Interviewer: The target is the chromosome segregation ATPase-like protein from Aphanothecaceae, possibly a single domain of it: MNWYLVSCRPNKRDLFLKQLDFEIDKNQLGDLFLEKISPSDAMYKDMVLLQISDLSSARIHLKKIEQFQKIEARALSERQVQQFLG

The starting antibody Fv, with heavy (HC) and light (LC) chains each numbered sequentially, is: VH: QVQLVQSGAEVKKPGSSVKVSCKASGGTIRNHPISWVRQAPGQGLEWMGGILPSRGIINYAQKFQGRVTITADESTSTAYMELSSLRSEDTAVYYCARGFSGVINVPSYENNEIAIWGQGTTVTVSS VL: QSALTQPASVSASPGQSITISCTGTSSNIGRYDEVSWYQQHPGKAPKLLIFDVSVRASGVSHRFSGSKSGNTASLTISGLQAEDEADYYCASADSSTGLVFGTGTKVTVL

This is the structural model for those sequences.
């Protein structure tokens, strides 16, 4: 499982996360979507990091969410994830 | 679909305590605010308090401060509410309710909007 | 802290629209955009309809809509149907407590 950078529609990150919760609960996707990080830096205010076990499966569900824009196919390194935490 | 399954109905005497359990079936409580809400017969909904299990953050409504204890066990995905010094006016249906998932770096308990409700537990307090 | 004020009852015929008001204060509805609405049929647990003032929960009919202005939030049910007969509660974030519920509104379909 890896961390991926996800882009949301402008000013819709919080709504995206709530809609993702509905999708996770509806289809019991707790083993597909694990942890989440909301970067505090204003440069990344419309982005979220998702810890995902299978990128191809995750894309299927993410595309159902109106506020989803894209997911970067390249997984983040541990150093990159730490930079978003710090 | 994720469900919150609560323990069964209870009949209690005044002065005693009750502990209600709430298990998340098909999901987790770890990063979700868990609220307890009661409803006396023919009355409205009343928020009693809540817990964010991953952070151990607990808030109680002032009315219940000192009588209510809310806890959680992440390993069993189960939350608990214990109400002590029961009176007849504590006769109600007690609901657990789960809010939206938080993120690692921001506590989710700051949003207490409720996404999923348990089926309710009837507690009757009579002599 | 006081419950949010709702009308005790509202009734209308099938196909009509109704609006349920939910009045709070500048410490809750007037301050936060975290207003939710719950539907409760007799003997059942509440069900989330609307969150964040105006966003429909997953699977909720487009006949339900929410809004707010100042210290008052509103739930509108258009195209009223028999299954809409239920109790409706608003709730809001509050500066002094975790969540404050409204007094509840019984909707009757005539």
């Amino acid at each position: 499982m890896n961390w991926y950078l996800v882009s949301c529609r402008p000013n819709k990150r919080d709504l995206f996360l709530k809609q993702l919760d509905f999708e996770i609960d509806k289809n019991q996707l707790g083993d597909l979507f694990l942890e989440k990080i909301s970067p505090s830096d204003a440069m990344y205010k419309d982005m979220v990091l998702l810890q995902i076990s299978d990128l191809s499966s995750a894309r299927i569900h993410l595309k159902k969410i109106e506020q989803f824009q894209k997911i970067e196919a390249r997984a983040l390194s541990e150093r990159q994830v730490q930079q978003f935490l710090g | 679909q994720v469900q919150l399954v609560q323990s069964g109905a209870e009949v209690k005497k005044p002065g005693s305590s009750v502990k209600v359990s709430c298990k998340a079936s098909g999901g987790t409580i770890r990063n979700h605010p868990i609220s307890w809400v009661r409803q006396a017969p023919g009355q409205g909904l009343e928020w009693m308090g809540g817990i964010l299990p991953s952070r151990g953050i607990i808030n109680y409504a002032q009315k219940f401060q000192g009588r209510v204890t809310i806890t959680a066990d992440e390993s069993t995905s189960t939350a608990y509410m214990e109400l002590s010094s029961l009176r007849s006016e504590d006769t109600a249906v007690y609901y657990c309710a789960r809010g939206f998932s938080g993120v690692i770096n921001v506590p989710s308990y700051e949003n207490n909007e409720i996404a999923i409700w348990g089926q309710g537990t009837t507690v009757t307090v009579s002599s | 802290q006081s419950a949010l004020t709702q009308p005790a009852s509202v009734s209308a015929s099938p196909g009509q629209s109704i609006t349920i008001s939910c009045t709070g204060t500048s410490s809750n509805i007037g301050r936060y955009d975290e207003v939710s609405w719950y539907q409760q049929h007799p003997g059942k647990a509440p069900k989330l309809l609307i969150f964040d003032v105006s966003v429909r929960a997953s699977g909720v009919s487009h006949r339900f809509s929410g809004s707010k202005s100042g210290n008052t939030a509103s739930l509108t049910i258009s195209g009223l149907q028999a299954e809409d007969e239920a109790d409706y509660y608003c709730a809001s974030a509050d500066s002094s407590t975790g969540l404050v519920f409204g007094t509840g509104t019984k909707v009757t379909v005539l």

Designer: All structures and binding effects here are computed predictions, not experimental findings.

Interviewer: Would HC S101R, I104T and N105T together, all in CDR-H3, be a predicted gain or loss for binding?

Designer: A large loss. In the starting design, HC S101 hydrogen-bonds to target D21 and K36, HC I104 rests against target W3, E35 and I37, and HC N105 touches target I37 and bonds to the S38 backbone. The variant has no reliable pose, and the blame can't be divided among its mutations.

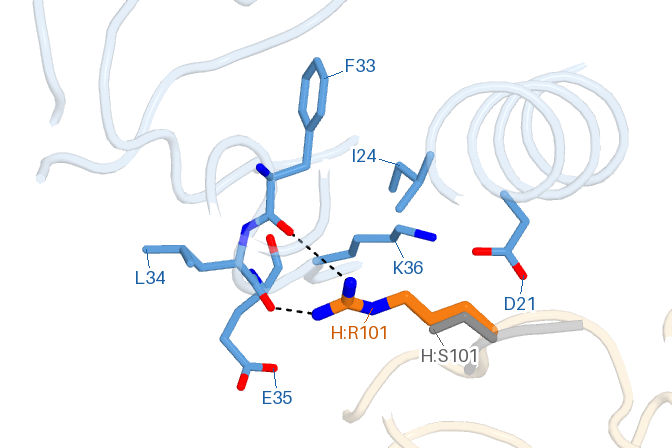
HC S101R near target D21, E35 and K36, with the old side chain gray, the new one orange and target residues blue. Throughout, dashed lines are the polar contacts of just the one model drawn; the discussion ignores those that don't recur across predictions.

Interviewer: Is LC D52Q, in CDR-L2, likely to strengthen binding?

Designer: No, it is probably neutral. The aspartate forms a salt bridge with target K18, while the uncharged glutamine leans on target L15 instead. Perhaps that compensates, or HC E113, which also pairs with K18, is enough. The starting design remains the current lead.

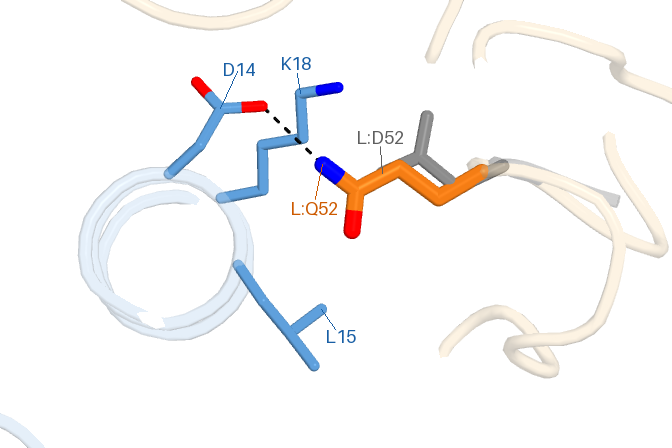
LC D52Q with target D14, L15 and K18.

Interviewer: Should HC N105L be considered a gain-of-binding variant?

Designer: No, it is predicted to lose binding. Leucine is similar in size to asparagine but lacks the amide that bonds to the target S38 backbone. A greasy side chain may sit poorly beside that polar backbone, though no dependable pose emerges to confirm it.

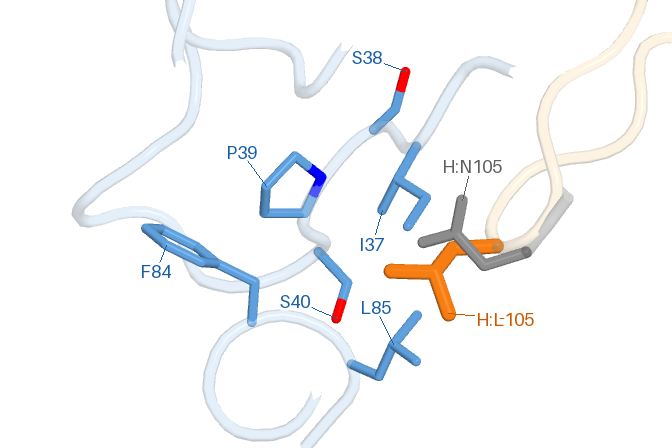
HC N105L with target I37, S38 and L85.

Interviewer: Does predicted binding survive HC N31Y, G102D and N105I intact?

Designer: No, it weakens sharply. HC N31, in CDR-H1, hydrogen-bonds to target E35, and HC G102 only grazes target K36. The variant adds a ring and a negative charge there, and removes the amide at HC 105. Its placement is uncertain, and no single mutation can be held responsible.

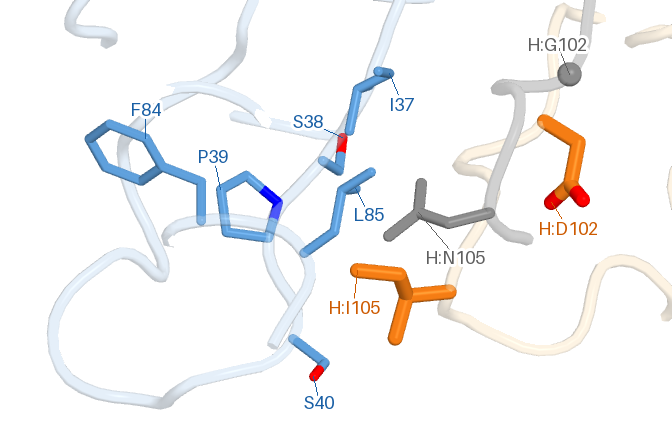
HC N105I and G102D, with target I37, S38 and L85.

Interviewer: Would HC I116E, at the end of CDR-H3, be a gain or a loss?

Designer: A predicted loss. The isoleucine lies against target D25. Glutamate would bring a negative charge next to that aspartate, so repulsion is plausible, although the new pose is too uncertain to show it.

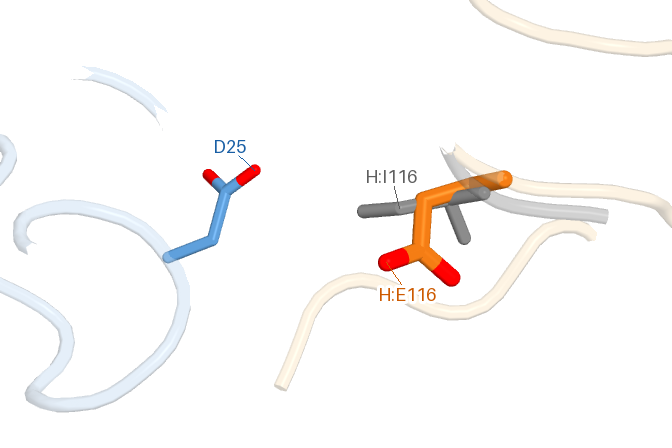
HC I116E with target D25.

Interviewer: Is HC N105V likely to strengthen binding?

Designer: No, it probably weakens it greatly, and the complex has no convincing arrangement. Like leucine, valine can't supply the side-chain hydrogen bond to target S38. Its branch close to the backbone may also restrict the loop's shape.

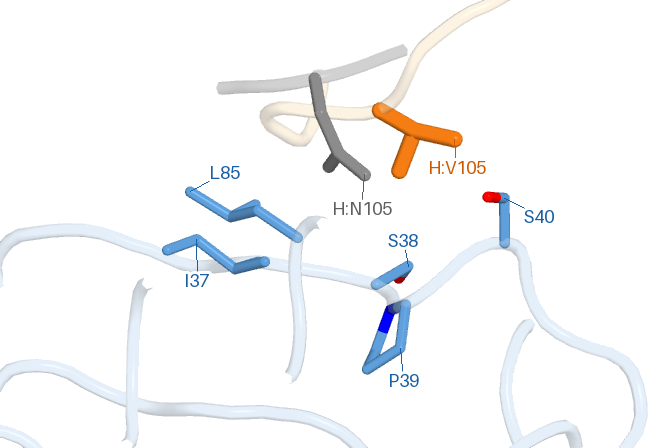
HC N105V with target I37, S38 and P39.

Interviewer: Does HC I104S count as a gain-of-binding variant?

Designer: No, predicted binding falls. HC I104 pairs backbone to backbone with target K36 while its side chain covers W3, E35 and I37. Serine could keep the pairing but is too small and polar to replace the packing. That is an inference, since the variant can't be placed with confidence.

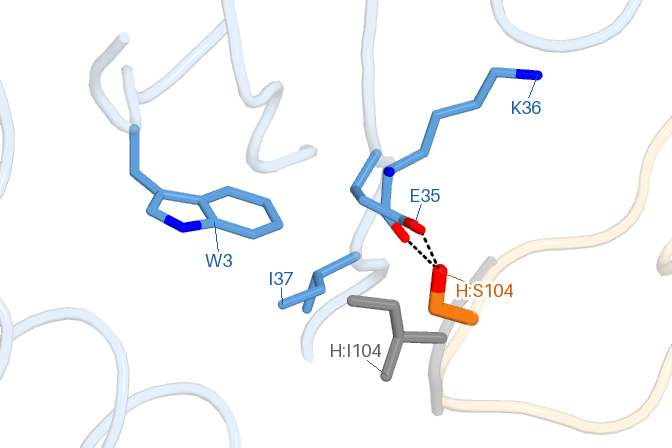
HC I104S with target W3, E35, K36 and I37.

Interviewer: Does binding survive HC R30S, in CDR-H1?

Designer: Yes, it is predicted to stay about the same. The arginine's salt bridge to target E35 disappears, serine makes no lasting contact, and neighboring HC N31 loses its hydrogen bond to E35 too. These links appear dispensable, but removing them gains nothing, so the current lead keeps R30.

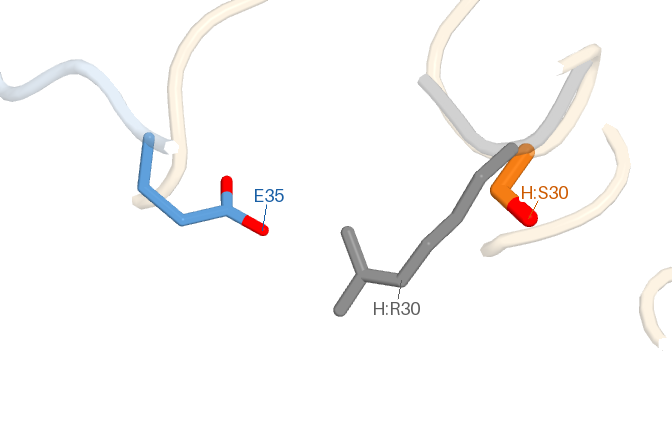
HC R30S with target E35.

Interviewer: Would HC R98Y, at the base of CDR-H3, be a gain or a loss?

Designer: A large predicted loss, with no trustworthy pose. The arginine forms a salt bridge with target D25, which neutral tyrosine can't reproduce. Together with HC I116E, this suggests that the charge around D25 matters.

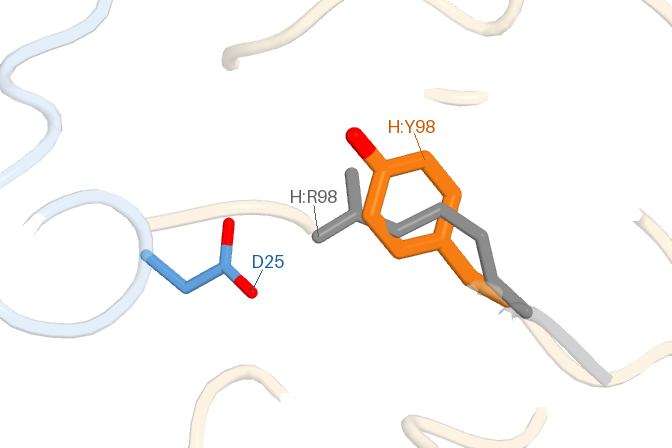
HC R98Y laid onto the earlier design's pose, with target D25.

Interviewer: Is LC A93P, in CDR-L3, likely to strengthen binding?

Designer: Yes, likely by a wide margin, and it becomes the current lead. Neither alanine nor proline touches the target consistently, so contacts don't explain this. Proline restricts the backbone and might steady the neighboring loops.

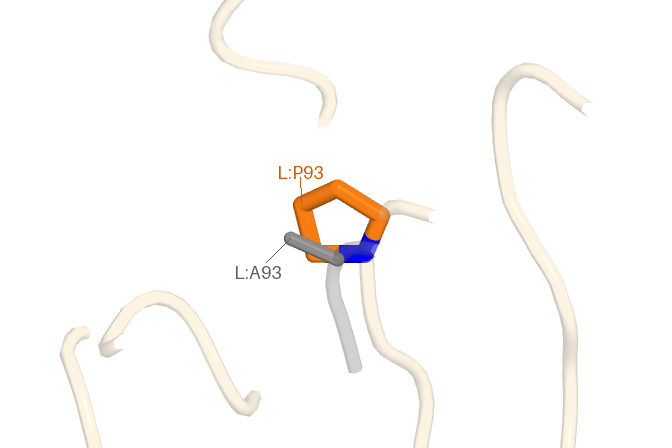
LC A93P, with no target residue close enough to be drawn.

Interviewer: Should HC V103W, added to that lead, be considered a gain-of-binding variant?

Designer: No, it is expected to lose a great deal of binding. Valine fits against target K36 and S38. Tryptophan keeps K36 and reaches target L17 but gives up S38, while HC S101 gains a hydrogen bond to target D21. Despite the new contacts, the ring may be too bulky for the loop to sit well. Valine stays.

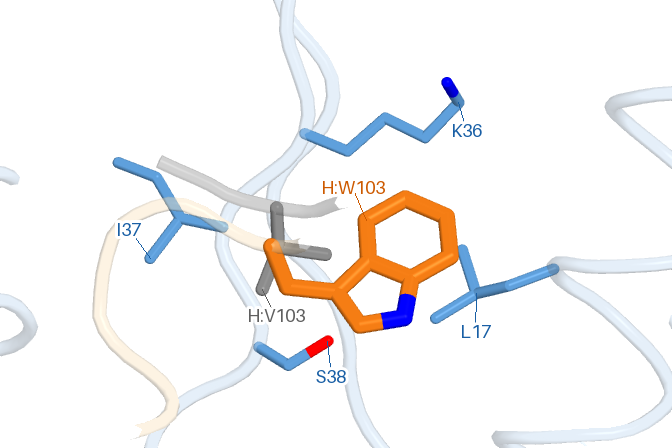
HC V103W with target L17, K36 and S38.

Interviewer: Does predicted binding survive HC N31R intact?

Designer: Yes, and it improves, so this joins LC A93P in the current lead. Asparagine offers target E35 a hydrogen bond, whereas arginine lies along it and forms a salt bridge. A long, positive side chain seems to suit that acid.

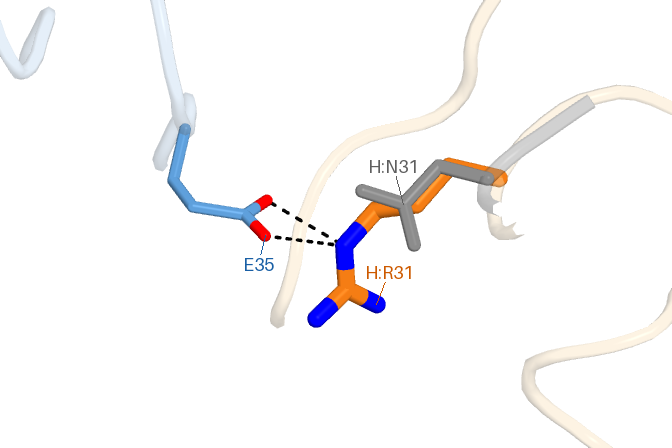
HC N31R with target E35.

Interviewer: Would HC N105A be a gain or a loss?

Designer: A large predicted loss. In the current lead, the asparagine nestles against target I37 and L85 and bonds to the S38 backbone. Alanine merely brushes S38 and L85, apparently giving up those interactions with nothing in return. It isn't kept.

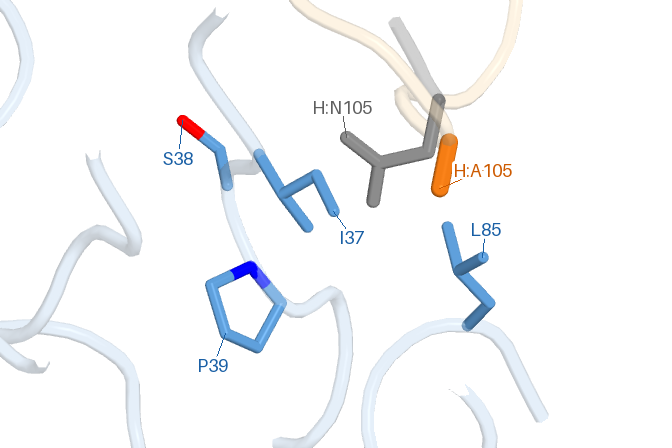
HC N105A with target I37, S38 and L85.

Interviewer: Is HC G102V likely to strengthen binding?

Designer: Yes, likely, and the current lead takes it on. Glycine skims target K36 and valine has no regular target contact, but HC S101 gains a hydrogen bond to target D21. Replacing flexible glycine may help organize the loop. That bond also appears with HC V103W, so it doesn't guarantee improvement.

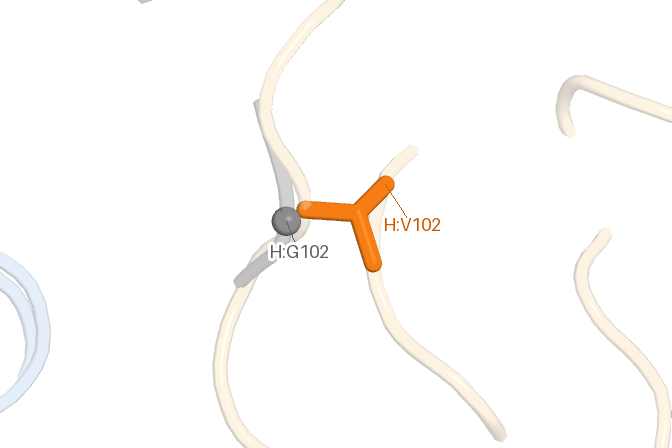
HC G102V, with no target residue near enough to be drawn.

Interviewer: Should HC V103A and N105G, with LC V35I in CDR-L1, be considered a gain-of-binding variant?

Designer: Yes, it gains predicted binding and becomes the current lead. HC A103 keeps the contact with target K36 but not S38. HC G105 gives up asparagine's packing and hydrogen bond, only lightly touching target S38 and S40. LC 35 has no stable target contact before or after.

Meanwhile, HC I104 gains a backbone hydrogen bond with target S38. Smaller neighbors may let the loop settle against that strand, replacing the bond that the other substitutions at HC 105 give up. None of these mutations is isolated, so the credit belongs to the set.

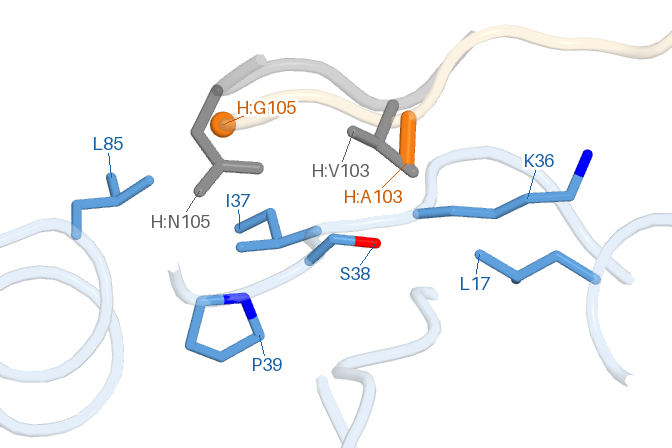
HC V103A and N105G with target K36, I37, S38 and L85.

Interviewer: Which design is best overall?

Designer: That one, carrying HC N31R, G102V, V103A and N105G with LC V35I and A93P. It is predicted to bind far better than the start, with a confidently modelled interface.

Its sequence is: VH: QVQLVQSGAEVKKPGSSVKVSCKASGGTIRRHPISWVRQAPGQGLEWMGGILPSRGIINYAQKFQGRVTITADESTSTAYMELSSLRSEDTAVYYCARGFSVAIGVPSYENNEIAIWGQGTTVTVSS VL: QSALTQPASVSASPGQSITISCTGTSSNIGRYDEISWYQQHPGKAPKLLIFDVSVRASGVSHRFSGSKSGNTASLTISGLQAEDEADYYCASPDSSTGLVFGTGTKVTVL

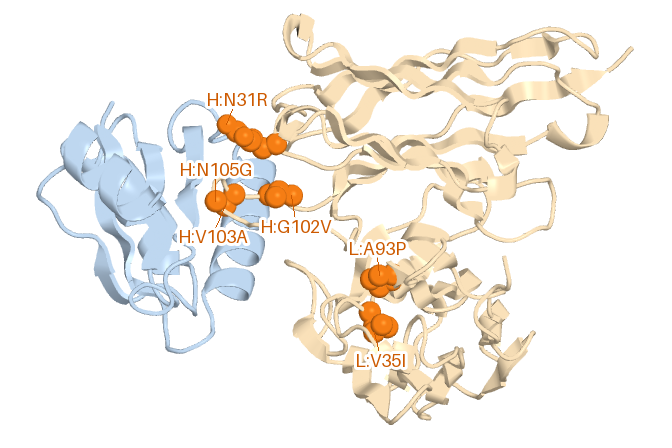
The whole final complex, with the target pale blue, the binder pale orange and side chains that differ from the start as orange spheres.

Interviewer: What does this target want from a binder?

Designer: The predictions favor covering both its helix and its strand. On the helix, aromatic HC F100 and LC F51 lie against target K18 and F22, and HC E113 pairs with K18, though none of these binder positions is varied here. Target D25 favors positive HC R98 and nonpolar HC I116, while small, polar HC S101 links target D21 and K36.

Along the strand, they favor arginine at HC 31 for target E35, a hydrophobic side chain at HC 104, and backbone pairing with target K36 and S38. HC 105 does well as asparagine, or as glycine alongside HC A103 and LC I35. LC P93 and HC V102 help without steady target contact, while the charges at HC 30 and LC 52 each look optional.

The predictions argue against an acid beside target D25, tyrosine at HC 98, tryptophan at HC 103, serine at HC 104, and leucine, valine or alanine at HC 105.